# Side-chain chemistry at a nanobody interface with an Aha1-like domain

The target is a protein from a Marinilabiliales bacterium that contains an activator of Hsp90 ATPase homologue 1/2-like (Aha1-like) C-terminal domain; the sequence may cover only one domain. The site spans several strands, nearby loops and a short stretch of helix. All structures and outcomes described here are computed, and none rests on a binding measurement.

Target sequence: MKTINIQKTIYTSANTVFSHLTEQDKLMLWFAPQVIAVPSKNTIAAFAFGSEVNFKMKITEFEKDKLLEWLCVDGKIDWLNSVVKFSLEVASEGKTVLKFRHSKLDDHEKFDLWKSSWKSYLSQLKIRCESDK

Starting nanobody sequence: EVQLVESGGGLVQPGGSLRLSCAASGSTLSGNTVAWYRQAPGKGRELVAGIFEGGIIYYADSVKGRFTISRDNAKNTLYLQMNSLRPEDTAVYYCAFLYDPGRRGSWKLYWGQGTLVTVSS

Predicted complex (target, then binder):
Amino acid sequence: MKTINIQKTIYTSANTVFSHLTEQDKLMLWFAPQVIAVPSKNTIAAFAFGSEVNFKMKITEFEKDKLLEWLCVDGKIDWLNSVVKFSLEVASEGKTVLKFRHSKLDDHEKFDLWKSSWKSYLSQLKIRCESDK
Amino acid sequence: EVQLVESGGGLVQPGGSLRLSCAASGSTLSGNTVAWYRQAPGKGRELVAGIFEGGIIYYADSVKGRFTISRDNAKNTLYLQMNSLRPEDTAVYYCAFLYDPGRRGSWKLYWGQGTLVTVSS
């Protein structure tokens, strides 16, 4: 099993970061072009990147402005049963540290592609959050 | 082939009502996630109301108590009853359908073409 760990400092409130992780229209700004999501624990969000890549994520942890966890429960991508965790720490007013973890991944030939893709998406998240303040 | 056709949009005065319809063909809406989204000029597409997995019904805070989502399985049609309309409700309204035939990764998201709702004096 392999794990992707990424940390980002985002110069905005934890509330702004959390809203971009949980709200459908904001998820569409940095992550997936098609999203159906409800910001509530035990619901299943669906993400689609055209016709070739999709997945469903069950929200397994939901602590407003602090913690979001997804379990992959379906999809064309080889992420089944993997866990994505977004942890937010307030460093100071207007400064949030995001700790990202995607764990329980198989030792897959695409692992390095997934890691670089997550780095790119989280950079976009930072840009969008800092623009929305 | 799944097709979604929205209707029922139009011009209405503040405080008025409209009923939007989304007729589906090529698959049944029953048992699948269905939702209404809207997009105002210059804004992102936001979830308005949906019927989700497990029969969970969700409304955005901005529309709670004013809008009602419903589904008529016999007519294979999704509805949005919009009451007490406000200028801020002006948007193109889209029907969304998560079609899931049951095989891993075979589900798809479908969108209708949209119907315009304008709330203005």

Numbering is sequential along each chain and follows no antibody scheme. On the target, the strands present a hydrophobic surface around Ile36 and Ala46, with Asn54 and Lys56 alongside and a loop following Asp74 and Gly75. The nanobody meets this site mainly through CDR2 and CDR3. Each step mutates the best design so far, called the parent, and is compared with it.

## The strand face and the loop beside it

Step 1 introduces T33P/A96L/W107F. Thr33 in CDR1 and Ala96 in CDR3 only graze target Ile36, while Trp107 in CDR3 lies against target Ala46, Phe47, Asn54, Phe55 and Lys56 and hydrogen-bonds to Asp74. The variant ranks better and becomes the parent. Leu96 now packs against target Ile36, whereas Pro33 has no persistent contact. Phe107 keeps most of the tryptophan's partners and trades the Asp74 bond for a backbone hydrogen bond to Asn54. Elsewhere, binder Glu53 gains a salt bridge with target Lys56. Improved hydrophobic fit is plausible, but this step cannot apportion the credit.

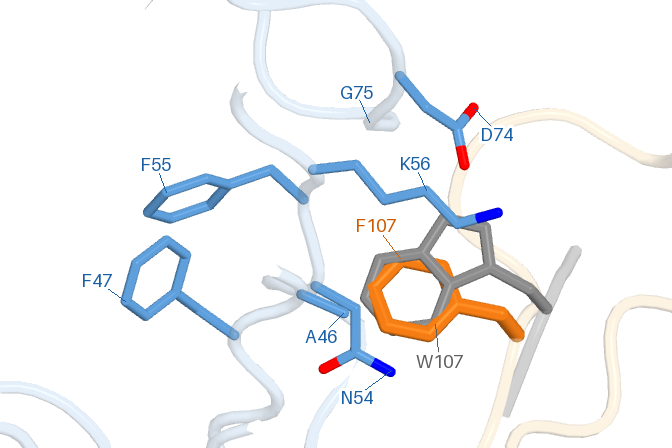
W107F is shown near target Ala46, Asn54, Lys56 and Asp74, with the old side chain gray, the new one orange and target residues blue. These views use one predicted model apiece and draw its polar contacts as dashes; the description keeps to bonds found in a majority of the models.

Step 2 tests P33L/Y58H/L109A. Pro33 has no regular partner, Tyr58 in CDR2 rests on target Val38 and Pro39, and Leu109 in CDR3 covers target Gln34, Val35 and Ala48. Predicted binding is far weaker, and the mutations are discarded. No reliable pose emerges. Shrinking two packing side chains may be responsible, as may removing the proline.

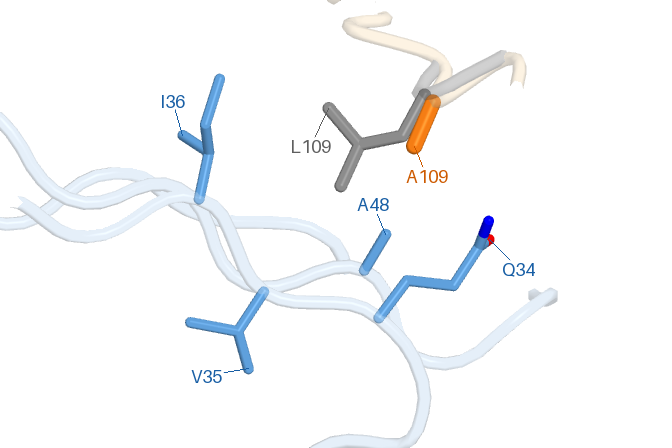
L109A is overlaid on the parent's pose beside target Gln34, Val35, Ile36 and Ala48.

Step 3 makes the single mutation R104S in CDR3. Arg104 hydrogen-bonds to the backbone of target Gly75 and Lys76 and forms a salt bridge with Asp78. Predicted affinity decreases sharply, so arginine stays. The variant cannot be placed with confidence, probably because serine has neither the reach nor the charge to engage this loop.

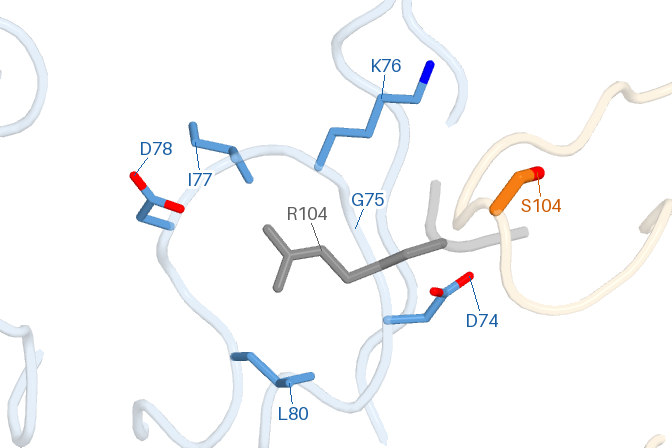
R104S is superposed on the parent's pose near target Gly75, Lys76 and Asp78.

Step 4 combines D100Y/F107D/L109T, all in CDR3. Asp100 pairs with target Lys56, though it also sits near the like-charged Asp74. Phe107 packs around target Ala46 and Phe55, and Leu109 against Gln34, Val35 and Ala48. This design ranks far worse, has no dependable pose and is set aside. Losing a salt bridge and putting polar groups into two packing positions could each be costly.

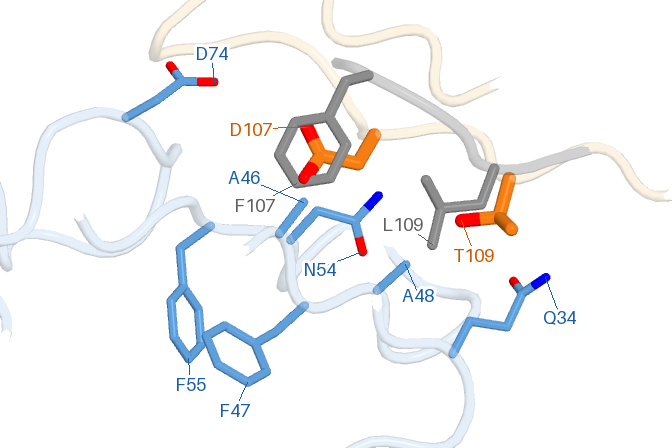
F107D/L109T is laid onto the parent's pose among target Gln34, Ala46, Asn54 and Phe55.

In step 5, G105S adds a side chain to a CDR3 residue whose backbone hydrogen-bonds to target Asp74. Predicted affinity is lower, and glycine is retained. The binding geometry becomes uncertain; the loop may need a backbone shape, or a closeness of approach, that glycine allows more readily.

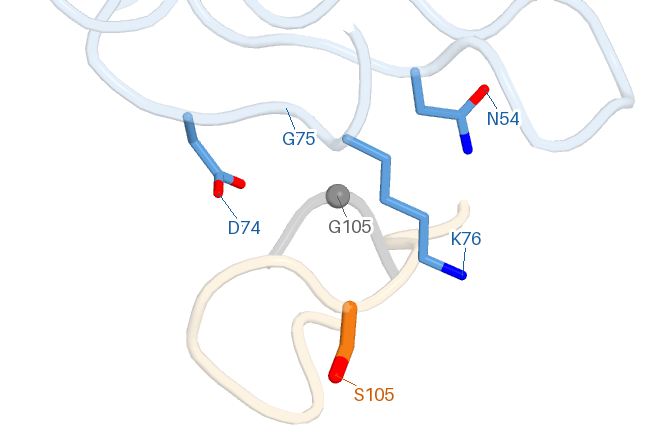
G105S is placed on the parent's pose near target Asn54, Asp74 and Gly75.

## The Ile36–Val38 patch and the CDR3 contacts

Step 6, F52M, replaces a CDR2 ring that sits on target Ile36 and Val38. Predicted affinity increases, and this variant is the new parent. Met52 touches the same residues, while binder Arg104 gains a hydrogen bond to the backbone of target Ile77 and binder Trp111 settles against target Gln24. Flexible methionine may fit these branched side chains more easily and let the rest of the interface adjust.

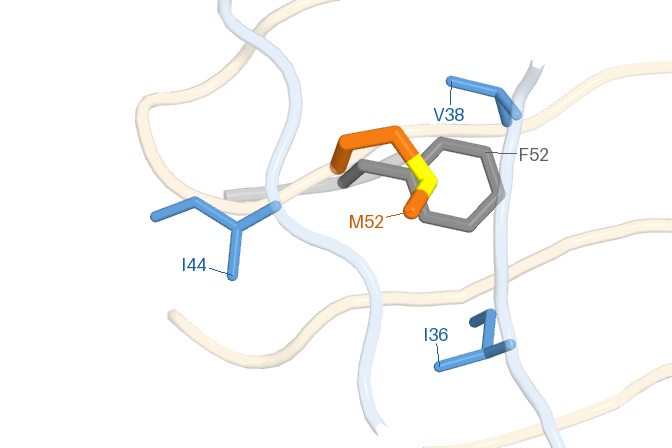
F52M is shown with target Ile36, Val38 and Ile44.

Step 7 tries R104M. In this parent, Arg104 bonds to the backbone of target Gly75 and Ile77, leans on Gly75 and Lys76, and pairs with Asp78. The variant ranks worse and is dropped. Met104 makes no lasting contact, and the bond from binder Gly105 to target Asp74 disappears, although binder Ser106 gains one to the backbone of target Ser51. Together with the serine result, this suggests that length alone is insufficient and that the charged, hydrogen-bonding guanidinium group matters.

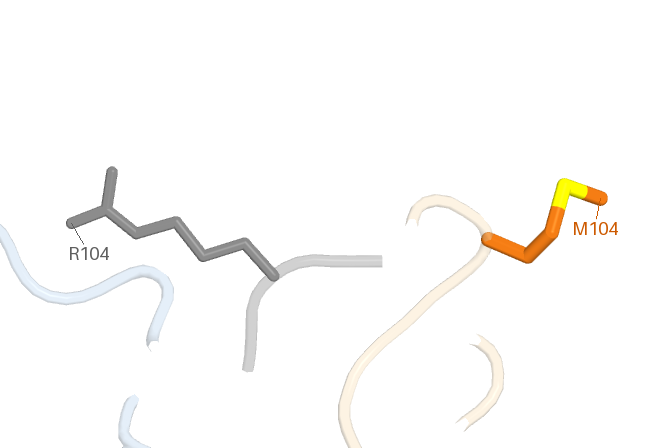
R104M is shown with the parent laid onto the variant's pose, and no target residue is near enough to draw.

Step 8 restores tryptophan with F107W. The phenylalanine contacts target Ala46, Phe47 and Asn54 to Lys56, and its backbone bonds to Asn54. With tryptophan, predicted binding is weaker, so Phe107 remains. The larger ring loses the Phe47 contact and the hydrogen bond, and binder Arg104 and Trp111 also lose packing. The smaller ring appears to seat the loop better, which supports a contribution from W107F in step 1.

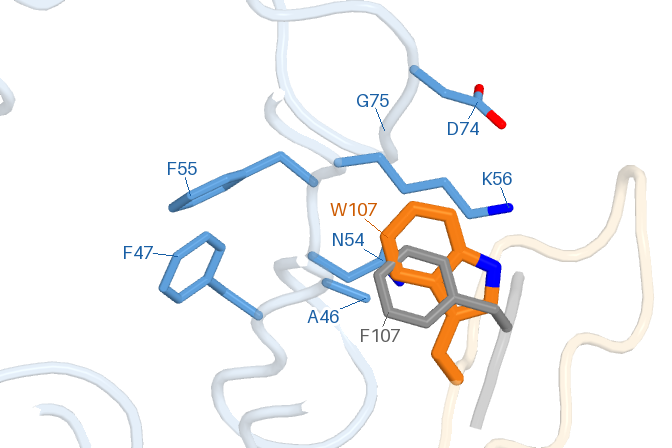
F107W is shown beside target Ala46, Phe47, Asn54, Phe55 and Lys56.

Step 9 applies L98Y/R104L/L109I within CDR3. Leu98 touches target Lys56, Arg104 holds the Gly75–Asp78 loop, and Leu109 packs along target Gln34 to Ile36 with a backbone hydrogen bond to Gln34. Predicted affinity is much lower, leaving the parent unchanged. Tyr98 contacts target Ile36 and Ala46, Ile109 keeps the packing without the bond, and Leu104 merely brushes Lys76. Binder Gly105 and Phe107 lose their backbone bonds too. Removing the arginine probably contributes, given steps 3 and 7.

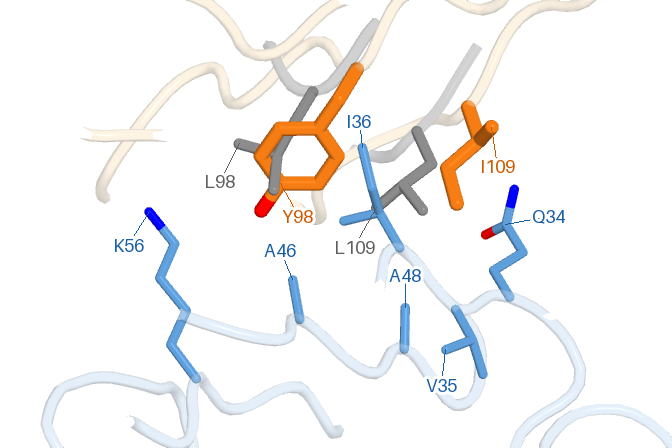
L109I/L98Y is shown near target Gln34, Val35, Ile36, Ala46 and Lys56.

Step 10 brings together P33I/Y58F/F107L. Pro33 lies at the fringe of target Ile36, Tyr58 spans target Val38 to Ser40, and Phe107 occupies the surface from Ala46 and Phe47 to Lys56. The result ranks far worse and is not kept. Its pose is unreliable. Leucine may not replace a flat ring, but the missing proline and tyrosine hydroxyl are also possible causes.

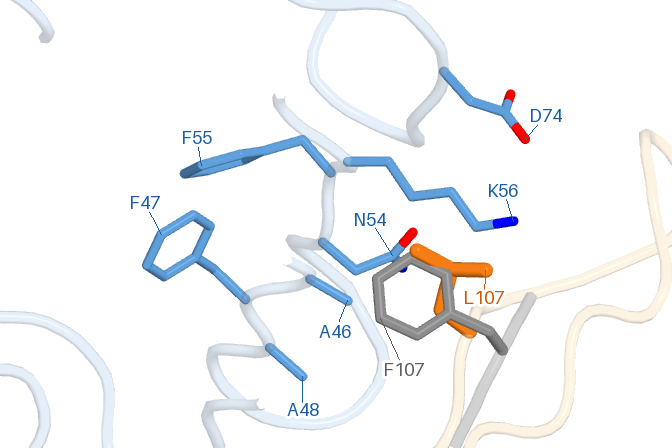
F107L is shown with target Ala46, Phe47, Asn54, Phe55 and Lys56.

## Around Ile44, Lys56 and Ile36

Step 11 introduces E53Y/P101Y. Glu53 in CDR2 packs against target Ile44 and forms a salt bridge with Lys56, while Pro101 in CDR3 has no consistent contact. Predicted binding is stronger, and both mutations pass into the parent. Tyr53 lies against Ile44 and Lys56 and hydrogen-bonds to the lysine; Tyr101 finds no stable partner. Binder Asp100 is also no longer close to target Asp74. Added packing and reduced repulsion may outweigh the lost salt bridge, although an indirect effect of Tyr101 cannot be excluded.

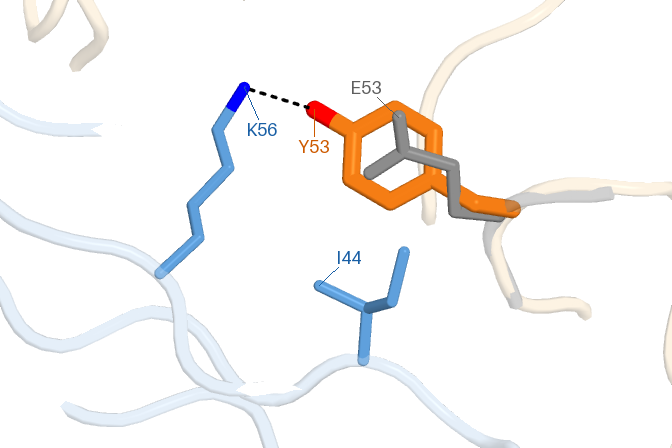
E53Y is shown beside target Ile44 and Lys56.

In step 12, P33G changes a residue that only skims target Ile36. Predicted affinity decreases greatly, so proline stays. No trustworthy pose is found, and so slight a contact does not explain the loss. Glycine may leave CDR1 too flexible where proline restrains it.

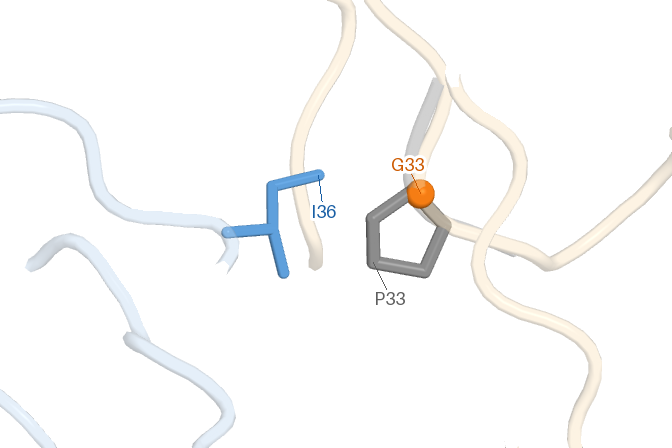
P33G is shown near target Ile36.

Step 13 tests Y53E/L96A/K108R. Tyr53 engages target Ile44 and Lys56, Leu96 rests on target Ile36, and Lys108 in CDR3 has no sustained contact. This variant ranks far worse and is rejected. Glu53 keeps the packing and regains its salt bridge, but binder Asp100 again approaches target Asp74. Neither Ala96 nor Arg108 holds a contact. Uncovering Ile36 and restoring the like-charge pairing are both plausible costs.

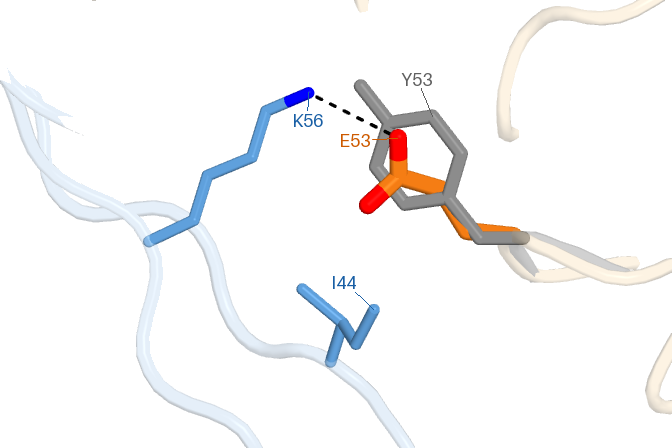
Y53E is shown with target Ile44 and Lys56.

Step 14 pairs mutations in CDR1 and CDR2, V34Q/Y53S. Val34 makes marginal contact with target Ile36, and Tyr53 covers target Ile44 and bonds to Lys56. Predicted affinity is lower, and the parent stands. Gln34 of the binder remains marginal, while Ser53 hardly reaches Ile44 and loses Lys56. Binder Asp100 once more lies near target Asp74. The pattern is consistent with a useful role for the tyrosine, though its replacement is not tested alone.

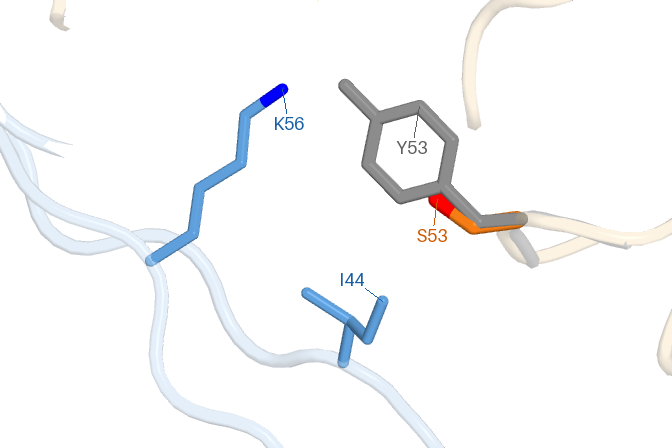
Y53S is shown next to target Ile44 and Lys56.

Step 15 makes V34I/L98K. Val34 scarcely reaches target Ile36, whereas Leu98 packs against it in this parent. Predicted binding is much weaker, and neither mutation is adopted. The model gives no credible pose. A lysine would bring positive charge onto a hydrophobic patch near target Lys56, which seems unfavorable, but the bulkier Ile34 could also disturb the binder.

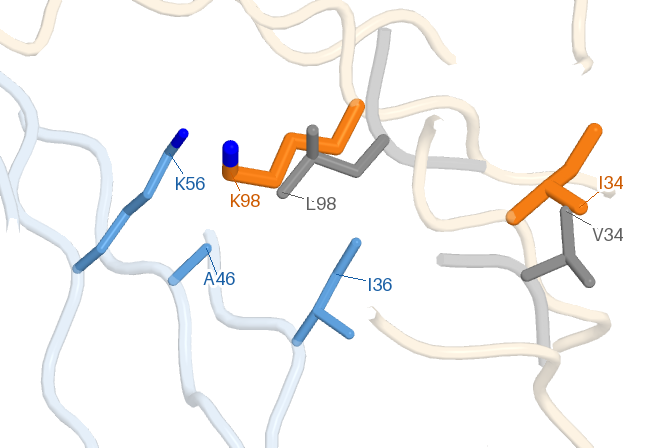
L98K/V34I is shown near target Ile36, Ala46 and Lys56.

Step 16 applies L96P/D100Y/R104N. Leu96 contacts target Ile36, Asp100 pairs with target Lys56, and Arg104 bonds to the backbone of target Gly75 while packing against Gly75 and Leu80. The design ranks far worse and is discarded. Its placement is unresolved. The mutations remove both charged groups, and proline may distort the strand leading into CDR3.

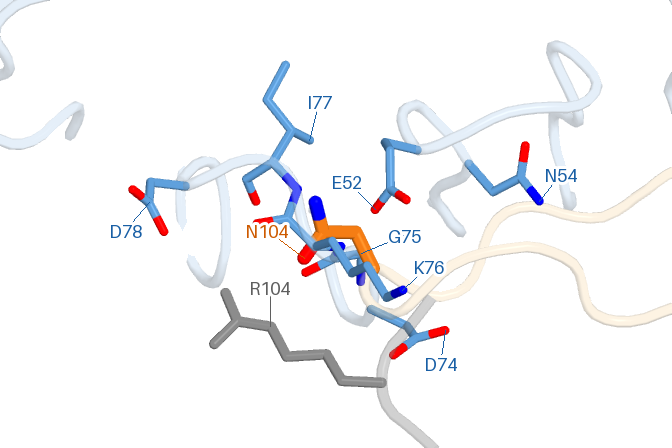
R104N is overlaid on the parent's pose near target Asp74, Gly75, Lys76 and Asp78.

## The interface as a whole

The best design is the product of step 11, carrying T33P/F52M/E53Y/A96L/P101Y/W107F. It ranks far better than the starting nanobody, and its interface is predicted with confidence.

Final sequence: EVQLVESGGGLVQPGGSLRLSCAASGSTLSGNPVAWYRQAPGKGRELVAGIMYGGIIYYADSVKGRFTISRDNAKNTLYLQMNSLRPEDTAVYYCLFLYDYGRRGSFKLYWGQGTLVTVSS

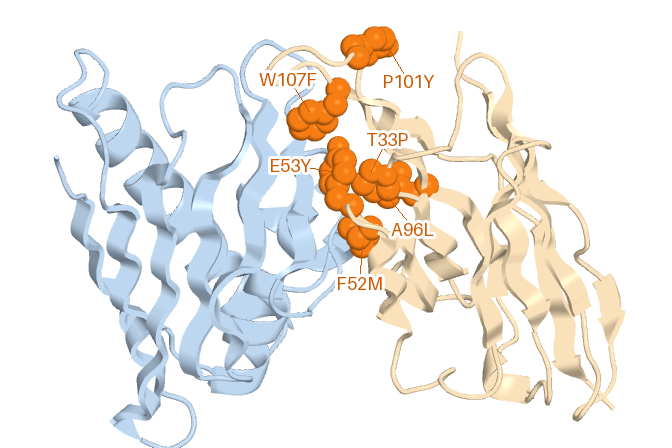
The final complex is shown with the target pale blue, the binder pale orange and side chains that differ from the start as orange spheres.

The predictions favor hydrophobic cover of the target's strands, combined with specific polar contacts nearby. Binder Met52, Leu96, Leu98 and Leu109 surround target Ile36, while Leu47, Met52 and Tyr58 cover Val38. At the target's Ala46–Phe55 surface, binder position 107 does better with phenylalanine than tryptophan. Target Lys56 is well served by a salt bridge from Asp100 and by Tyr53, which supplies both packing and a hydrogen bond. The target loop after Asp74 favors arginine at binder position 104, followed by glycine. Proline at binder position 33 is preferred to glycine, perhaps for its rigidity.

Single mutations argue against replacing Arg104, adding a side chain at 105, enlarging the ring at 107 or putting glycine at 33. Combined mutations suggest, less firmly, avoiding small, polar or charged side chains on the hydrophobic face, loss of Asp100, and acidic groups crowded against target Asp74.